Designing a minibinder against an archaeal Lrp/AsnC family transcriptional regulator

Target sequence: MNESITAYVLIKTEVGKTDFVLKDILDIPKVSKGTMVTGDYDIVVEIVSDSVDDILSTVAQEIRQIRDVTETKTLIGTKLPSYSPRGNL

Starting binder, 94 residues: SILAEMRSREDEEGNLVLTFEFKGKDPVEAKQKFIRFLQLNAPGYPIPDSAQELAQLLAYILQKKYPNLELLEVQETPNAIILKFRFRKEGENQ

The site on the regulator is a strand and the helical surface beside it. The binder's first strand pairs with the target's strand through backbone hydrogen bonds to Thr72, Thr74 and Ile76. Binder side chains also reach the target's helical residues: nonpolar Val52, Leu56, Val59 and Ala60, and charged Asp53 and Arg64.

All structures and binding changes here are computed predictions, unconfirmed by measurement. Each step makes substitutions in the parent sequence, meaning the best binder so far.

Step 1. Q: Is the M6V variant predicted to be worse at binding than the parent sequence? A: Yes, worse. Met6, in the binder's first strand, lies against target Leu56, Val59 and Thr74. Valine keeps the backbone hydrogen bond to Thr74, but its side chain meets only Leu56. It is probably too short to fill the space between the target's strand and helix.

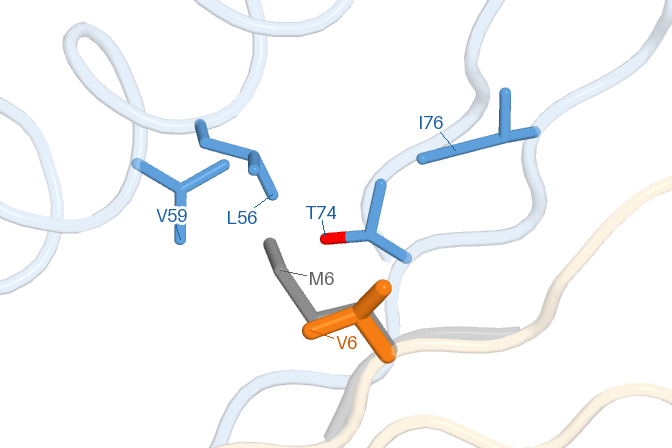
M6V with target Leu56, Val59, Thr74 and Ile76, showing the old side chain in gray, the new one in orange and target residues in blue. Each close-up shows one of several predicted models, with close polar atoms joined by dashes; the description keeps to bonds found in a majority of the models.

Step 2. Q: Is the variant with L3Q, L18I and L40P expected to bind less or more avidly than the parent sequence? A: Much less avidly. Binder Gln3 adds contact with target Thr78 and Ile18 settles against target Leu56, but the binder shifts, and its Ser8, Asn41 and Lys65 lose packing with the helical surface. Proline may distort the binder's first helix, though the substitutions cannot be judged separately.

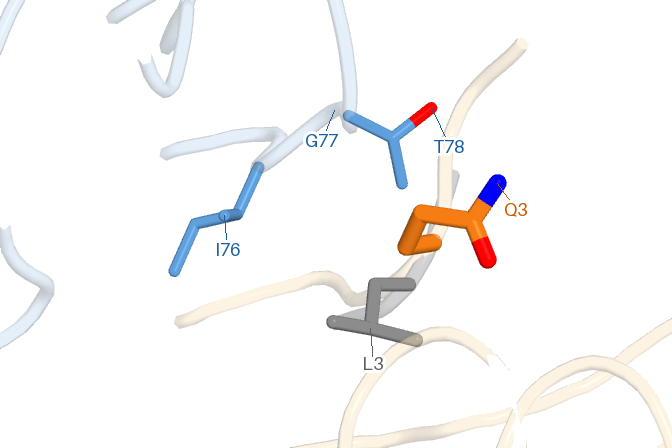
L3Q with target Ile76, Gly77 and Thr78.

Step 3. Q: Is the variant with S1G, A4P and L16Q modelled as worse at binding the target than the parent sequence? A: Yes, it is far worse. No reliable binding position emerges. Proline lacks an amide hydrogen and could break the backbone pairing of binder Ala4 with target Ile76. Glutamine also puts a polar group where binder Leu16 meets target Ala60 and Arg64, while glycine replaces a serine that only grazes the target.

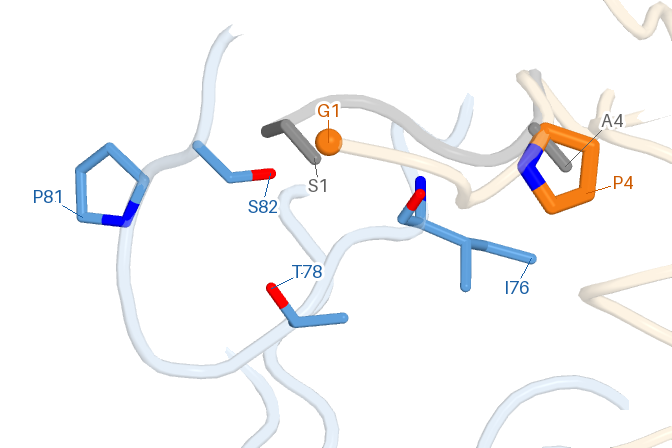
S1G and A4P, overlaid on the parent's pose, with target Ile76, Thr78, Pro81 and Ser82.

Step 4. Q: Are L3A, R7S and F87M together expected to enhance or reduce affinity? A: They are expected to reduce it greatly. Binder Ser7 removes a positive charge near target Lys73, Ala3 touches target Thr78, and Met87 in the fourth strand reaches target Leu56 and Ala60. However, binder Ser8 loses its hydrogen bond and packing with target Arg64, which may outweigh these gains.

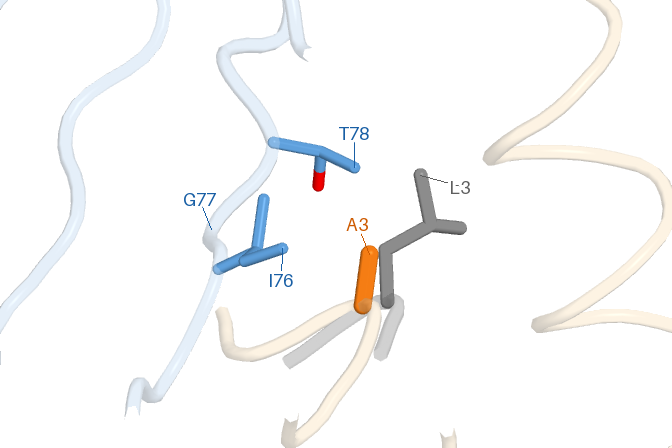
L3A with target Ile76, Gly77 and Thr78.

Step 5. Q: Could A4V, L16F and L40G boost the binder's predicted avidity for the target? A: No, they likely reduce binding sharply. The binder cannot be placed with confidence. Larger side chains replace its Ala4, beside target Ile76, and its Leu16, against target Ala60 and Arg64, while glycine may loosen its first helix. Any of these could be responsible.

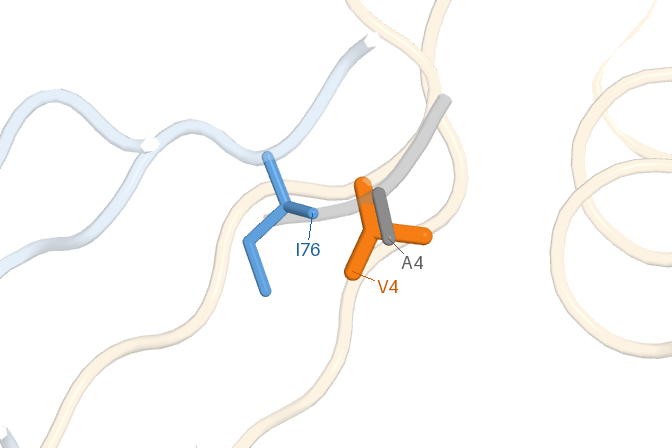
A4V with target Ile76.

Step 6. Q: Is the variant with R9Y, V28E and F37I predicted to bind worse than the parent sequence? A: Yes, far worse. The modelled complex is too uncertain to read. In the parent, Phe37 of the first helix rests on target Val52, whereas Arg9 and Val28 have little or no target contact. Losing the aromatic ring is a plausible cause, but so is an effect on the binder's fold.

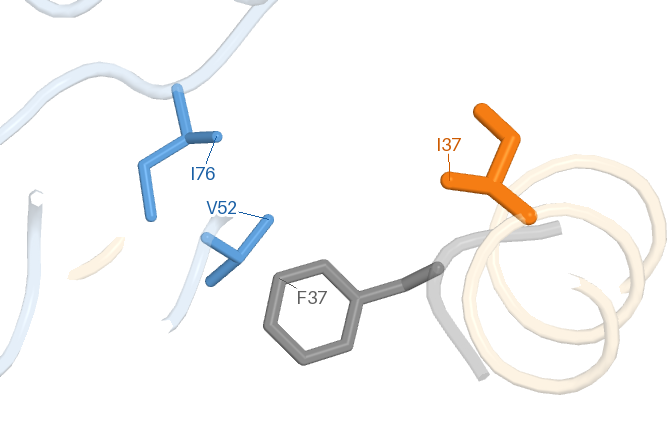
F37I, overlaid on the parent's pose, with target Val52 and Ile76.

Step 7. Q: Is the A4Y variant computed to bind less or more avidly than the parent sequence? A: Much less avidly. Binder Ala4 pairs through its backbone with target Ile76, and tyrosine alone is enough to leave the binder without a dependable pose. The large ring probably does not fit where the strands meet.

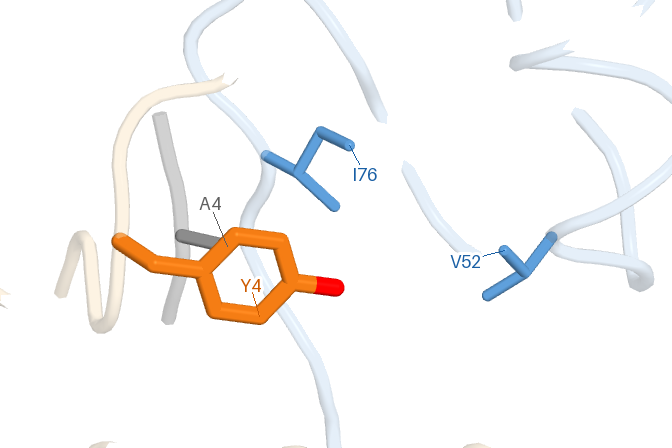
A4Y with target Val52 and Ile76.

Step 8. Q: Is the variant with L3S, A4I and N41I predicted to be worse at binding the target than the parent sequence? A: Yes, it is much worse. Binder Ile4 keeps its backbone bond to target Ile76, and Ile41 still touches target Val52. But Ser3 loses the backbone bond that Leu3 makes to Ile76, and binder Lys65 loses packing with target Asp53. The strand pairing may be fraying at this end.

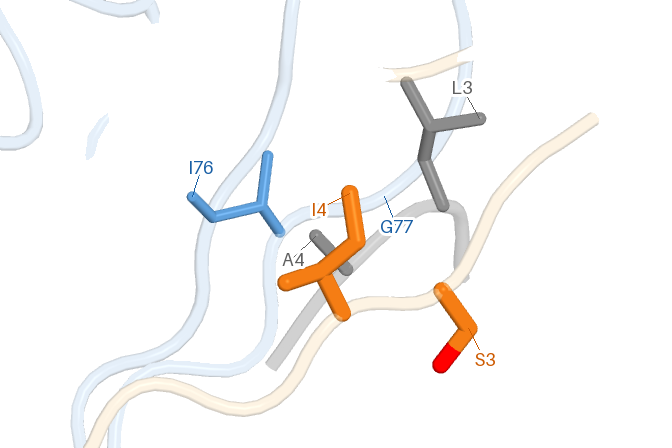
A4I and L3S with target Ile76 and Gly77.

Step 9. Q: Are M6S, S8K and V28N expected to be affinity-enhancing or affinity-reducing? A: Expected to be strongly reducing. No trustworthy pose is found. Serine is unlikely to replace the nonpolar contacts of binder Met6, and lysine brings a positive charge to where binder Ser8 hydrogen-bonds with target Arg64. Both seem likelier causes than the change at binder Val28, which lacks a stable target contact.

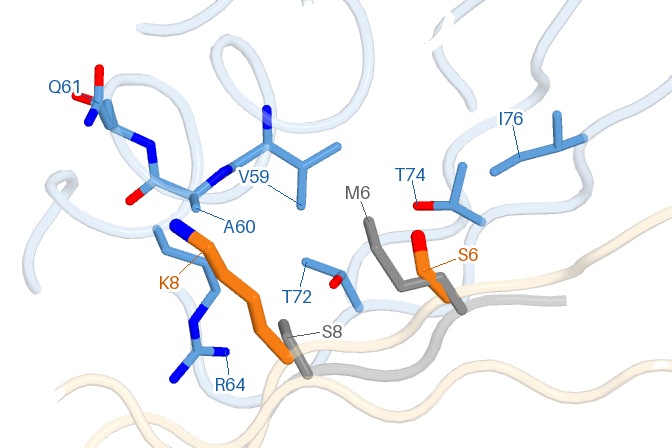
M6S and S8K, overlaid on the parent's pose, with target residues including Val59, Arg64, Thr72 and Thr74.

Step 10. Q: Could Y66F boost the binder's predicted avidity for the target? A: Yes, it likely boosts binding. Tyr66, in a binder loop, contacts target Leu56, while phenylalanine also meets Ser57 and Gln61. Binder Phe37, Leu40 and Leu62 gain contacts with target Ile76, Thr78 and Leu56 respectively, although binder Lys65 loses its salt bridge to target Asp53. Removing the hydroxyl seems to let the surfaces sit closer. Y66F joins the parent sequence.

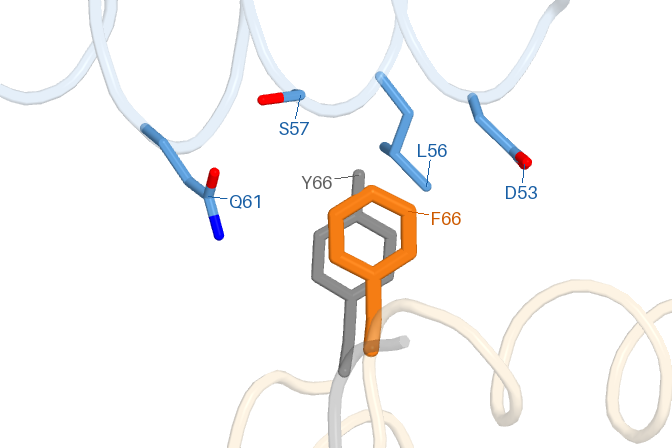
Y66F with target Asp53, Leu56, Ser57 and Gln61.

Step 11. Q: Is the variant with A4D, E5D and N41R modelled as a worse binder than the parent sequence? A: Yes, far worse. Its placement on the target is uncertain. Aspartate is a poor strand former, and here it replaces binder Ala4 and Glu5 alongside target Ile76 and Leu75. Binder Arg41 would also bring charge near target Val52. Either effect could unsettle the interface.

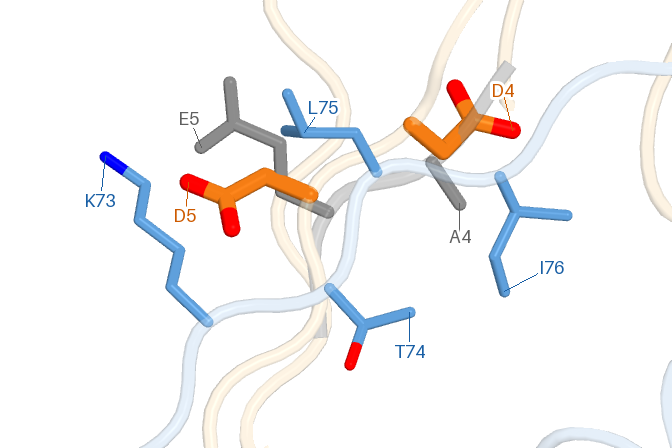
E5D and A4D with target Lys73, Thr74, Leu75 and Ile76.

Step 12. Q: Is the variant with E5D, R7K and S8I expected to bind less or more avidly than the parent sequence? A: Far less avidly. These first-strand substitutions yield no convincing complex. Binder Lys7 preserves the positive charge, but Asp5 shortens the side chain that meets target Leu75, and Ile8 lacks the hydroxyl that bonds to target Arg64 and Thr72. Their separate effects are unknown.

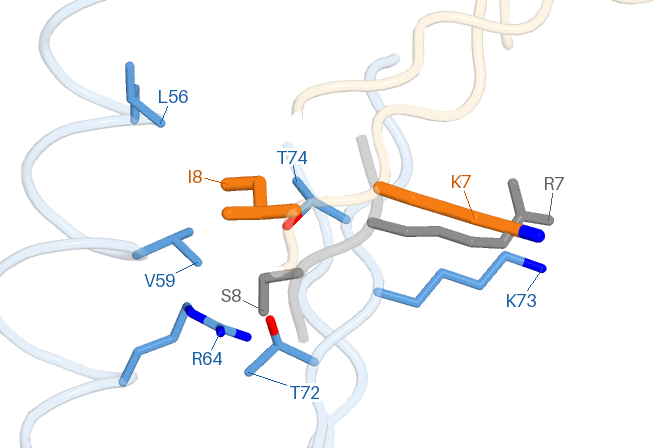
S8I and R7K with target residues including Arg64, Thr72 and Lys73.

Step 13. Q: Is the S8Q variant predicted to be worse at binding the target than the parent sequence? A: Yes, it is worse. Binder Ser8 hydrogen-bonds to target Arg64 and Thr72 and also pairs with the Thr72 backbone. Glutamine still leans on Arg64 but loses all those bonds, and new contacts elsewhere do not compensate. The position appears to need a side chain that is small as well as polar.

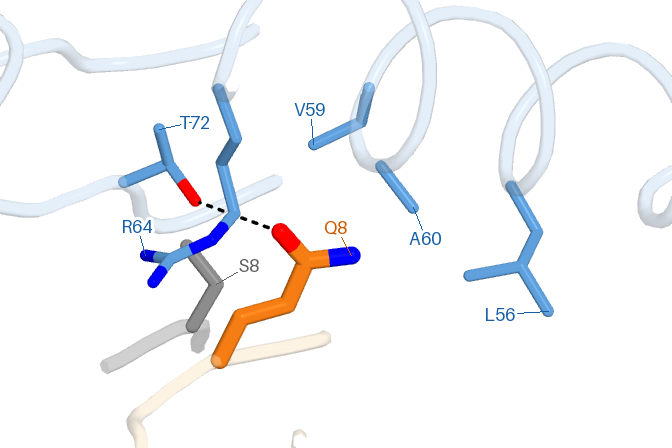
S8Q with target Leu56, Val59, Ala60, Arg64 and Thr72.

Step 14. Q: Is L3H expected to enhance or reduce affinity? A: It is expected to reduce it greatly. Binder His3 retains the backbone bond to target Ile76 and adds contact with Thr78, while binder Ser1 loses a backbone bond to Thr78. These modest changes do not explain so large a drop.

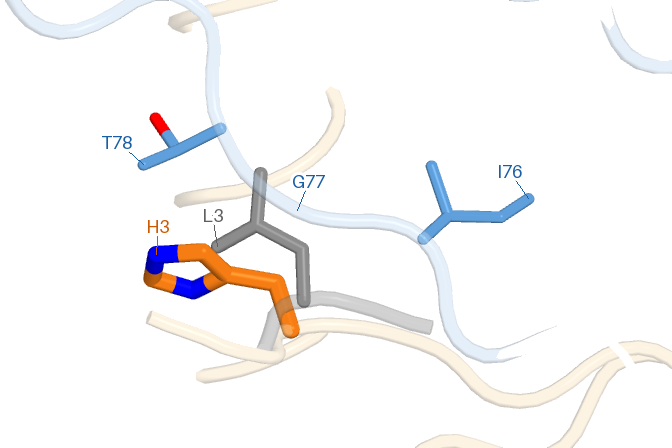
L3H with target Ile76, Gly77 and Thr78.

Step 15. Q: Could I2P, E10R and K84V boost the binder's predicted avidity? A: Yes, they likely boost binding. Binder Pro2 rests on target Leu75, which Ile2 only brushes. In the first strand, Arg10 hydrogen-bonds to the backbone of target Arg64 despite their like charges, whereas Glu10 hardly reaches it. Binder Ser8 gains a bond from its backbone to Arg64, while Ser1 loses its bond to target Thr78. Binder Val84 makes no lasting target contact. No substitution can take sole credit, and all three join the parent sequence.

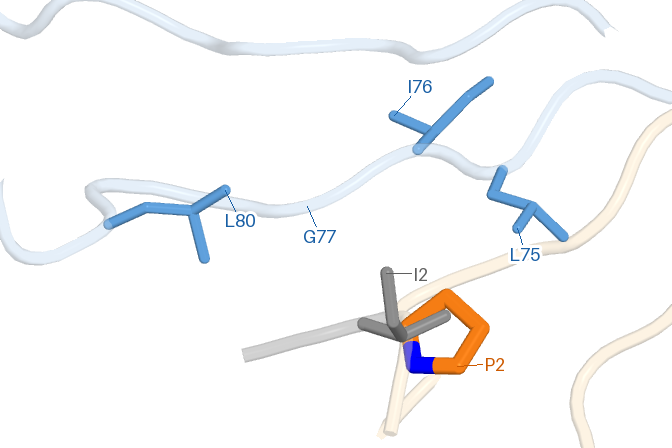
I2P with target Leu75, Ile76, Gly77 and Leu80.

Step 16. Q: Is the I81V variant predicted to be worse at binding than the parent sequence? A: No, they are comparable. Neither side chain engages the target from this spot in the binder's fourth strand. The salt bridge between binder Lys65 and target Asp53 returns without evident benefit, and the parent sequence keeps Ile81.

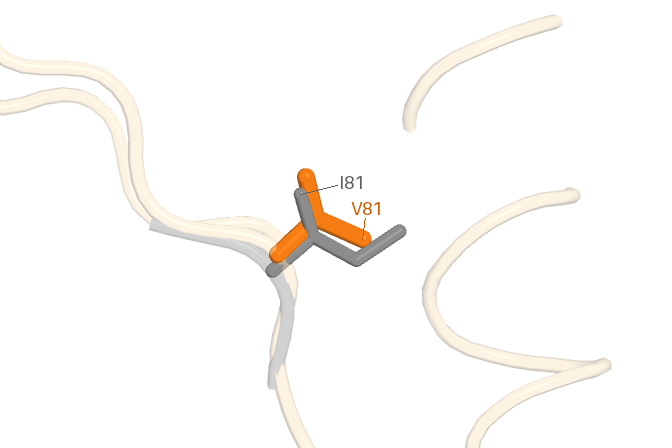
I81V, with no target residue near enough to draw.

Step 17. Q: Is the R10Q variant computed to bind less or more avidly than the parent sequence? A: Less avidly. Glutamine removes the like charge near target Arg64, but loses the hydrogen bond to that residue's backbone. The bond from the binder's Ser8 backbone to Arg64 goes too. This suggests that Arg10 contributes to the gain in step 15, with its bonding outweighing the repulsion.

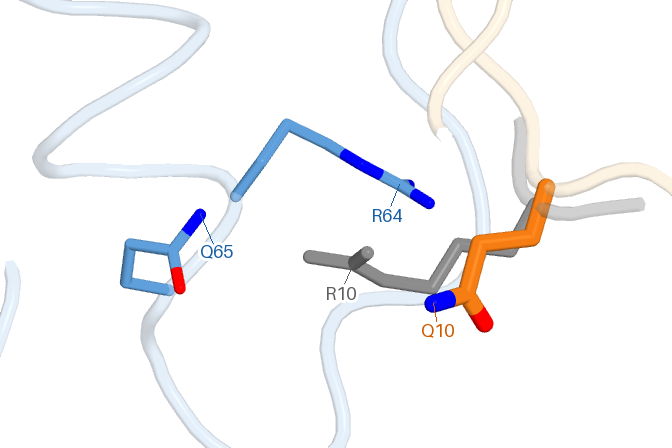
R10Q with target Arg64 and Gln65.

The best design comes from step 15 and carries I2P, E10R, Y66F and K84V. Its interface is modelled with confidence, and it is predicted to bind far better than the starting binder.

Final sequence: SPLAEMRSRRDEEGNLVLTFEFKGKDPVEAKQKFIRFLQLNAPGYPIPDSAQELAQLLAYILQKKFPNLELLEVQETPNAIILVFRFRKEGENQ

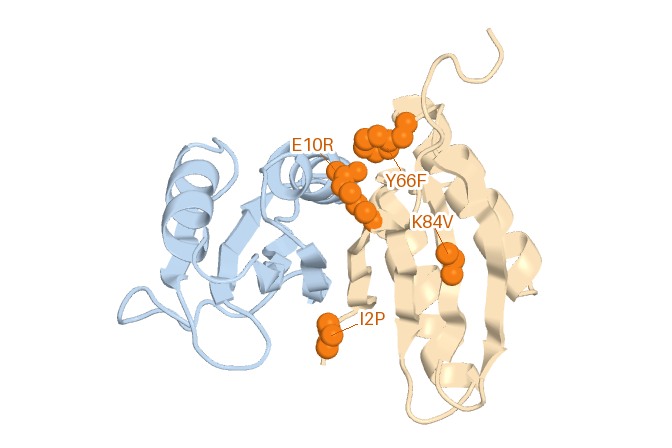
The whole final complex, with the target in pale blue, the binder in pale orange and side chains that differ from the start as orange spheres.

For this target, the predictions favor a binder strand paired with target Thr72, Thr74 and Ile76. Along that binder strand they favor leucine at position 3, a small alanine at 4, a long nonpolar methionine at 6, a small hydrogen-bonding serine at 8, and an arginine at 10 that reaches the backbone of target Arg64. Against the helical surface they prefer phenylalanine to tyrosine at binder position 66, near target Leu56, with binder Leu16, Phe37, Leu62 and Phe87 supplying further nonpolar contact. Binder Pro2 and Val84 are compatible with this interface but untested on their own.

The predictions argue against shortening binder Met6, enlarging Ala4 or Ser8, or replacing Leu3 or Arg10. Extra contacts appear to be a poor trade when they cost strand pairing or the hydrogen bonds around target Arg64.